The target is a bacterial DUF3024 domain-containing protein.

Target sequence: MALTEVQRAQVDKLLTAYCAKRVPPAVQPKVRLGYRIEGNAVILFEERPAFQPPHDWQELVIAKFTYVGTKREWQLYCQHRDLRWHSYQALPAASSFAKLLDEVDADPTGIFWG

Starting minibinder sequence: MDVRKLLAEKQAIFEKKVGFSDNRLVFMEKQFEPLLEATDFSKMSDDEIRAFFDKKLPEFKEYMKPQ

Modelled complex:
């Protein structure tokens, strides 16, 4: 199921503010943060130009947040070396998107921003 | 000399010092691969190979900095 209009509006507000806070304009020629909404999933990602020419922007996914309507909760996923999505064991779910975003920002395990 | 082993040892020391997450390590490895693919190590002495990595790894370190 896709996110509701209210859920999308909350995600847009929180992530627009978060991405702008974390990557100020002075750094943006070297690194960008963005997000996309795909159905019931929200994917937070970073981008950098490739090391070698022609320096095309390359994506590094950071976190995935999935809303599960039957549970009325958001679930948080991270990537491991296999580049697959795994449940984030330290806080795998919360009723609030903001709580999971705060956890990603704090990053106590280093798995998102390390 | 095993060029891949030398590179892996230098990268591992560098990455341990920086403390990257797993997905960032994989991303950075993929940024290195085109450099290796473009370099003909068969035409280089052991000393030239060492000098090549001594030059290129600091450039990668600067590229990998978070800001």

Every structure and every verdict on binding here comes from prediction, not measurement.

The first variant changes binder glutamate 59 to serine in helix 3, and the modelled interface improves. Both residues rest against target Phe51, so removing a charge beside that ring may help. Binder Asn23 gains a hydrogen bond to the target's Phe112 backbone, while binder Ser21 loses its hydrogen bonds to target Gly114 and binder Glu29 its salt bridge to target Arg81. This variant becomes the incumbent, the design on which further substitutions are made.

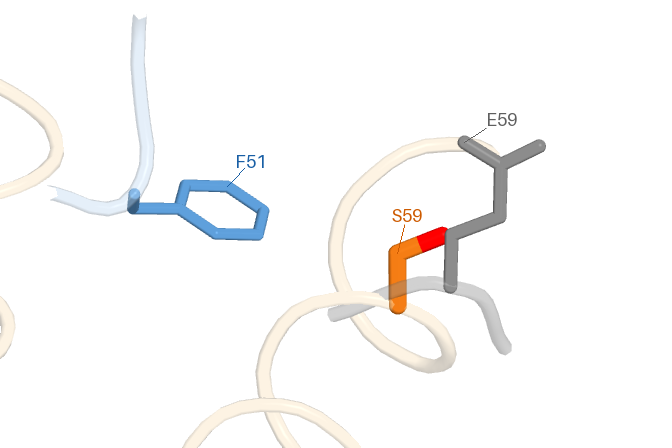
Binder glutamate 59 to serine, with the old side chain gray, the new one orange and target Phe51 blue. Each close-up shows one of several predicted models, with close polar atoms joined by dashes; the text goes by what most predictions agree on, which may be fewer bonds.

Changing phenylalanine 20 to glutamine and serine 21 to alanine, in the binder loop before helix 2, makes the modelled interface deteriorate sharply. Ser21 lies against target Ile111 and Gly114, whereas Ala21 forms a backbone hydrogen bond with target Gly110. Binder Asp22, Asn23 and Arg24 each lose a bond to the target backbone, suggesting that the segment shifts.

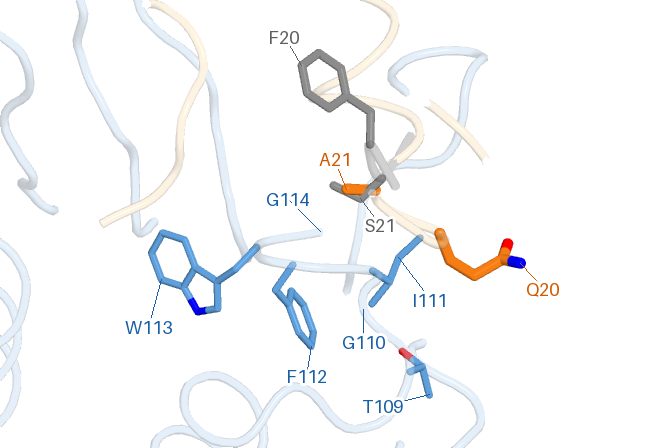
Phenylalanine 20 to glutamine and serine 21 to alanine, with target Thr109 through Gly114.

With binder tyrosine 63 changed to glutamine in helix 3, the modelled interface deteriorates greatly. Tyrosine lies along target Arg48 through Phe51 and hydrogen bonds to the backbone at Pro49 and Phe51. Glutamine retains only the bond from its own backbone to target Arg48, apparently lacking the broad surface needed to cover this stretch.

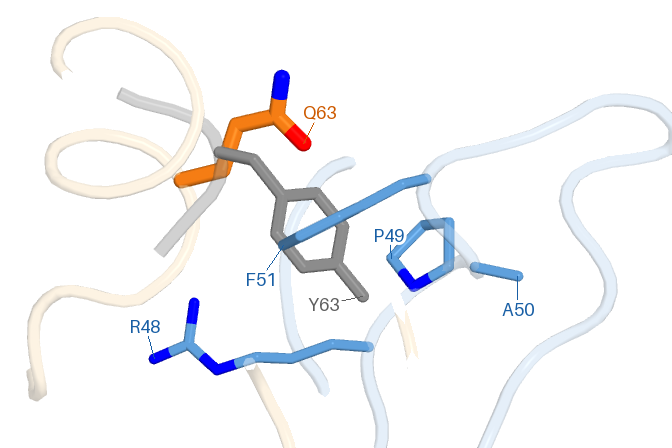
Tyrosine 63 to glutamine, with target Arg48 through Phe51.

Two binder loop substitutions, glycine 19 to aspartate and lysine 65 to arginine, bring a large deterioration in the modelled interface. The original residues only graze target Gly114 and Arg48, respectively, yet the variant cannot be placed reliably. Lost glycine flexibility could matter, but the contacts offer no explanation.

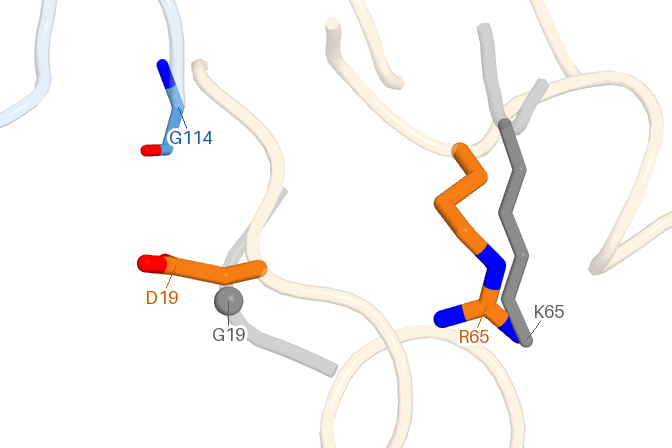
Glycine 19 to aspartate and lysine 65 to arginine, with target Gly114.

In binder helix 2, phenylalanine 27 to methionine is paired with phenylalanine 32 to leucine. The modelled interface deteriorates severely, leaving no dependable binding geometry. In the incumbent, Phe27 covers target Arg48 and Gln58 through Leu60, and Phe32 meets target Phe51. Aliphatic side chains may fit these surfaces less well, though either substitution could be responsible.

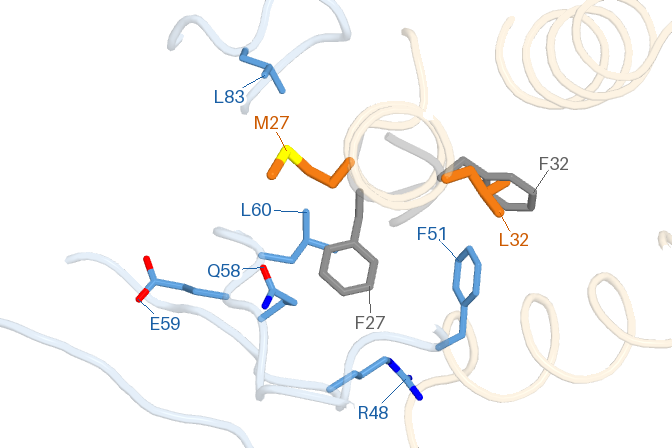
Phenylalanine 27 to methionine and phenylalanine 32 to leucine, with target Arg48, Phe51, Gln58 through Leu60, and Leu83.

Combining phenylalanine 32 to lysine with tyrosine 63 to valine also makes the modelled interface deteriorate greatly. Both binder rings contact target Phe51 in the incumbent. A charge and a short branched side chain plausibly disrupt that aromatic cluster, but the variant's placement is too uncertain to tell.

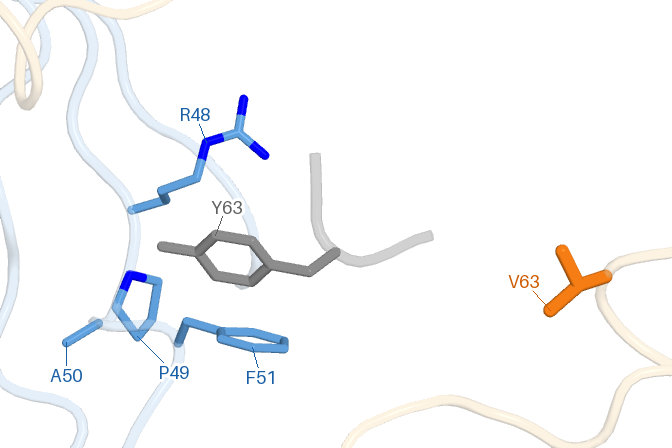
Tyrosine 63 to valine, overlaid on the incumbent's pose, with target Arg48 through Phe51.

When binder phenylalanine 60 changes to methionine in helix 3, the modelled interface deteriorates. Methionine still touches target Phe51, but binder Asn23 and Arg24 lose hydrogen bonds to the target backbone at Phe112 and Gly114. A flexible chain may seat the binder less precisely than a rigid ring.

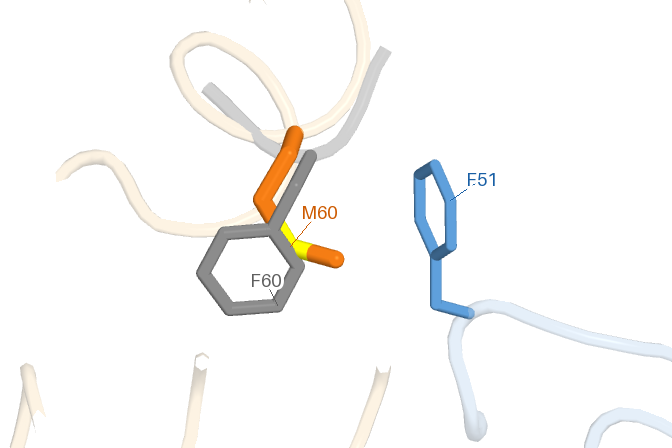
Phenylalanine 60 to methionine, with target Phe51.

The next variant changes glutamine 11 to methionine in binder helix 1 and proline 34 to aspartate in helix 2. The modelled interface improves greatly, and this becomes the incumbent, retaining Ser59. Gln11's hydrogen bond to target Arg81 disappears, and neither new residue contacts the target consistently. However, binder Glu29 regains its salt bridge to Arg81, and binder Lys56 settles against target Phe51. The benefit seems indirect, perhaps through a more regular helix without proline, but neither substitution is tested alone.

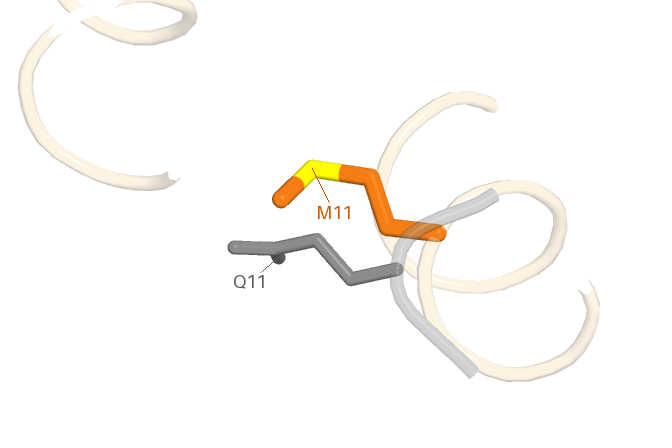
Glutamine 11 to methionine, with the old binder overlaid on the new pose and no target residue near enough to draw.

Within binder helix 3, lysine 56 to glutamine plus tyrosine 63 to tryptophan causes the modelled interface to deteriorate. Lys56 leans on target Phe51 and hydrogen bonds to target Gln52, whereas Gln56 only brushes them. Trp63 still covers target Pro49 through Phe51 but lacks tyrosine's bonds to their backbone.

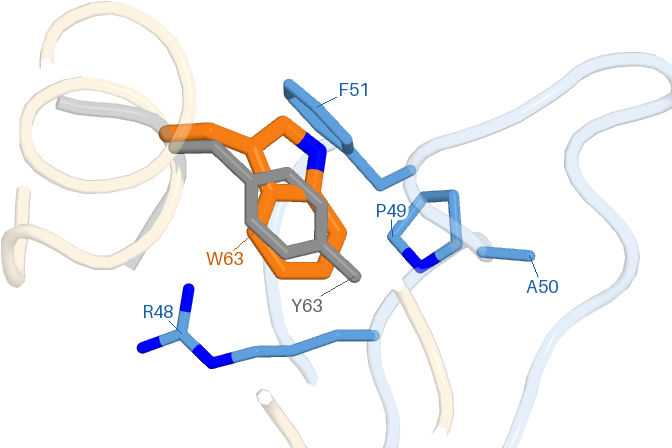
Tyrosine 63 to tryptophan, with target Arg48 through Phe51.

With binder tyrosine 63 to tryptophan alone, the modelled interface deteriorates sharply. Contact with target Arg48 through Phe51 persists, but the hydrogen bonds to the Pro49 and Phe51 backbone vanish, suggesting that aromatic bulk is insufficient. The previous variant's milder decline hints that Gln56 partly compensates, for reasons the contacts leave unclear.

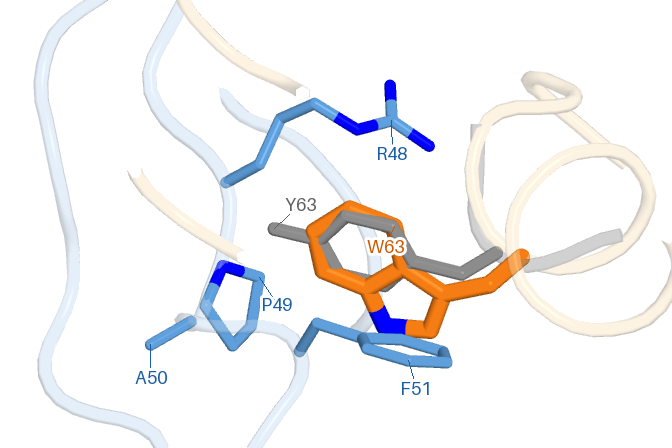
Tyrosine 63 to tryptophan, beside target Arg48, Pro49, Ala50 and Phe51.

The binder loop substitution phenylalanine 20 to methionine produces a large deterioration of the modelled interface. Either residue merely skims target Gly114, so local contacts do not explain it. Farther away, target Phe51 loses its contact with binder Phe32 and its hydrogen bond with binder Tyr63.

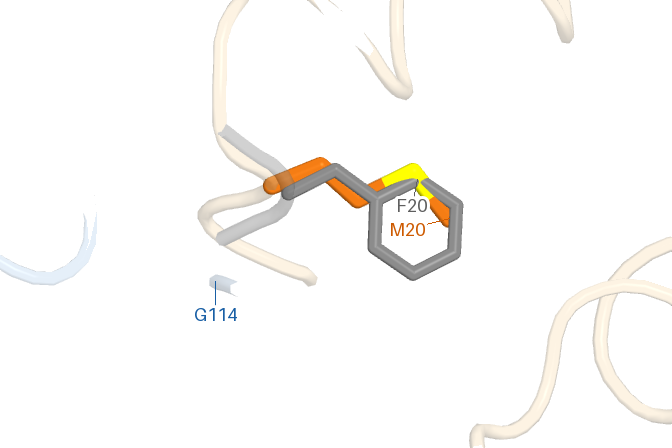
Phenylalanine 20 to methionine, with target Gly114.

On changing binder phenylalanine 60 to isoleucine, the modelled interface deteriorates steeply. Isoleucine reaches target Phe51, but that residue again loses the binder's Phe32 contact and Tyr63 hydrogen bond. Together with the methionine result, this suggests that position 60 needs an aromatic shape as well as hydrophobicity.

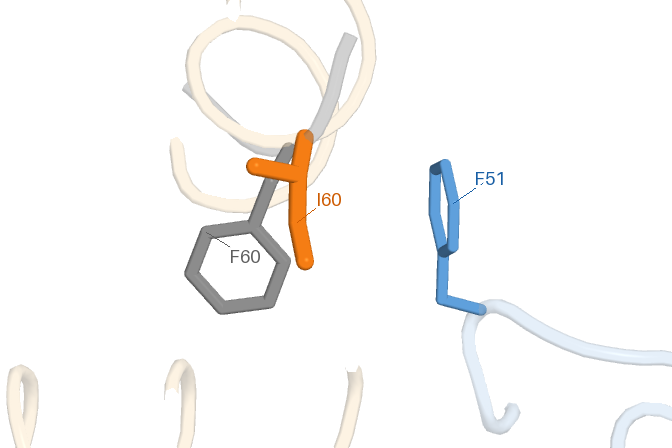
Phenylalanine 60 to isoleucine, with target Phe51.

Asparagine 23 to tyrosine, early in binder helix 2, makes the modelled interface deteriorate greatly. The ring adds contact with target Ile62 and keeps the interactions with target Leu60 and Phe112, but forfeits the hydrogen bond to the target's Val61 backbone. A compact amide seems better suited to linking these two backbone segments.

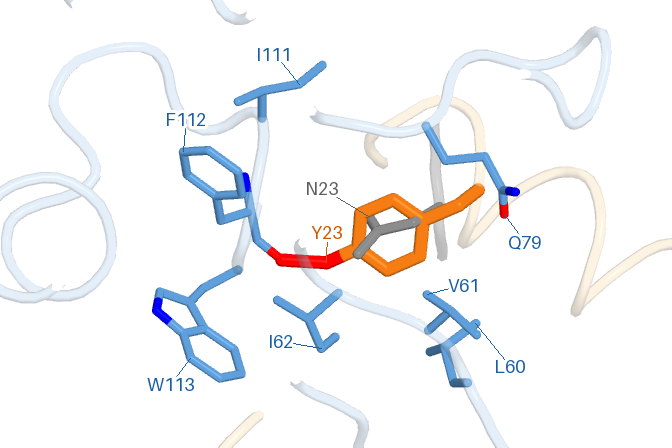
Asparagine 23 to tyrosine, with target Leu60 through Ile62, Gln79, and Ile111 through Trp113.

After binder glutamate 29 changes to proline, the modelled interface deteriorates severely, and no trustworthy pose emerges. Proline cannot form glutamate's salt bridge with target Arg81 and, lacking a backbone amide hydrogen, probably distorts helix 2 as well.

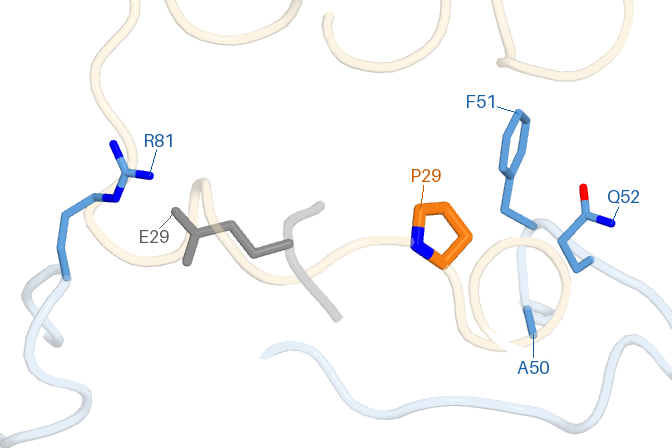
Glutamate 29 to proline, overlaid on the incumbent's pose, with target Ala50 through Gln52 and Arg81.

Arginine 24 to lysine accompanies leucine 35 to serine in binder helix 2, and the modelled interface deteriorates sharply. Lysine keeps the hydrogen bonds to the target's Trp113 and Gly114 backbone but loses the salt bridge to target Glu46 and contact with target Leu60. Serine trades packing against target Gln52 for a hydrogen bond. Arginine's branched head may serve more partners than lysine's amine, although the two effects cannot be separated.

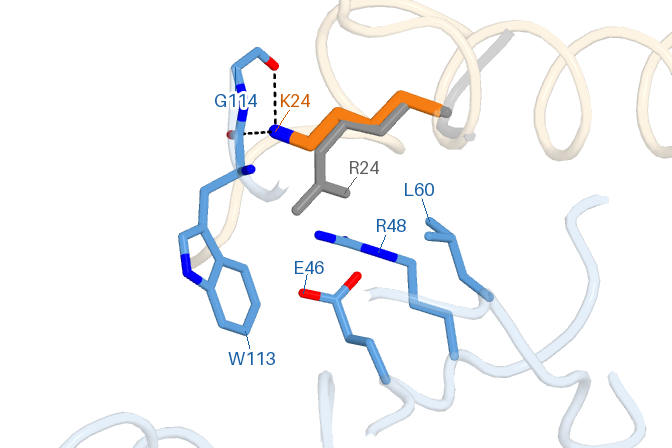
Arginine 24 to lysine, with target Glu46, Arg48, Leu60, Trp113 and Gly114.

For binder phenylalanine 27 to leucine with tyrosine 63 to asparagine, the deterioration of the modelled interface is large. Leu27 reaches only target Leu60. Asn63 still hydrogen bonds to target Arg48 and Pro49 but gives up tyrosine's packing and its bond to target Phe51. Both smaller side chains probably leave target surface uncovered.

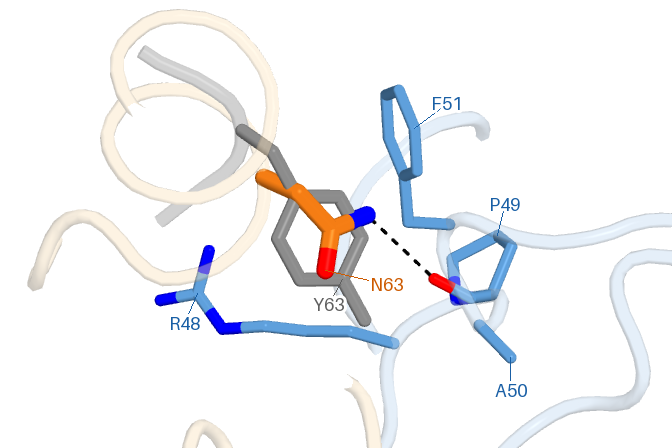
Tyrosine 63 to asparagine, with target Arg48 through Phe51.

Changing binder glutamate 29 to lysine and phenylalanine 60 to proline makes the modelled interface deteriorate greatly. Lys29 puts a positive charge beside target Arg81 in place of a salt bridge, while Pro60 has no lasting contact with target Phe51 and may kink helix 3. Either could account for the result.

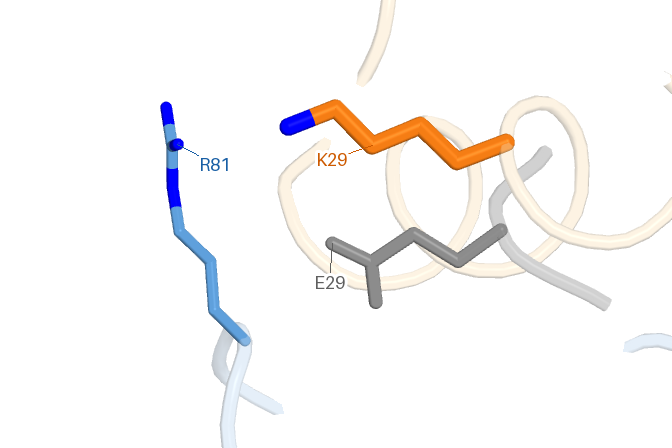
Glutamate 29 to lysine, with target Arg81.

The best design overall carries glutamine 11 to methionine, proline 34 to aspartate and glutamate 59 to serine. Its modelled interface is confidently predicted and greatly improved over the start.

Final sequence: MDVRKLLAEKMAIFEKKVGFSDNRLVFMEKQFEDLLEATDFSKMSDDEIRAFFDKKLPSFKEYMKPQ

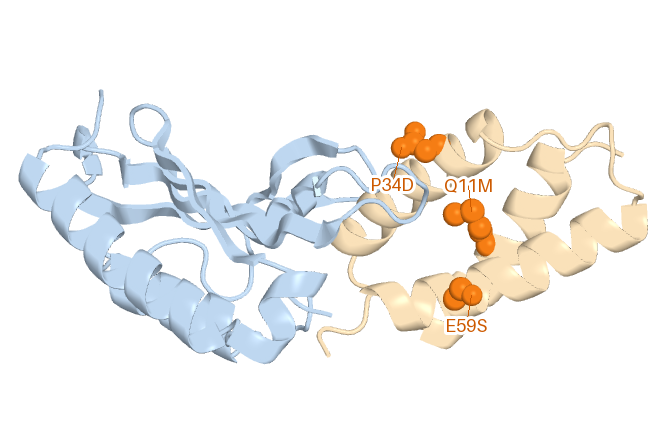
The final complex, with the target pale blue, the binder pale orange and side chains that differ from the start as orange spheres.

The predictions favor a binder that surrounds target Phe51 with aromatic rings, here Phe32, Phe60 and Tyr63. Evidence is strongest for the latter two, with tyrosine supplying both a flat surface and hydrogen bonds to the target backbone. On helix 2, they favor a compact Asn23 linking target Val61 and Phe112. Paired substitutions give less direct support for Phe27 over target Gln58 through Leu60, Arg24 between target Glu46 and Gly114, and an acidic residue 29 near target Arg81. Serine is preferred to glutamate at binder position 59, and Met11 and Asp34 are favored as a pair.

The predictions argue against replacing the interface rings, enlarging binder residue 23, introducing proline into the contacting helices, or altering the binder loop around Phe20, even where it scarcely meets the target.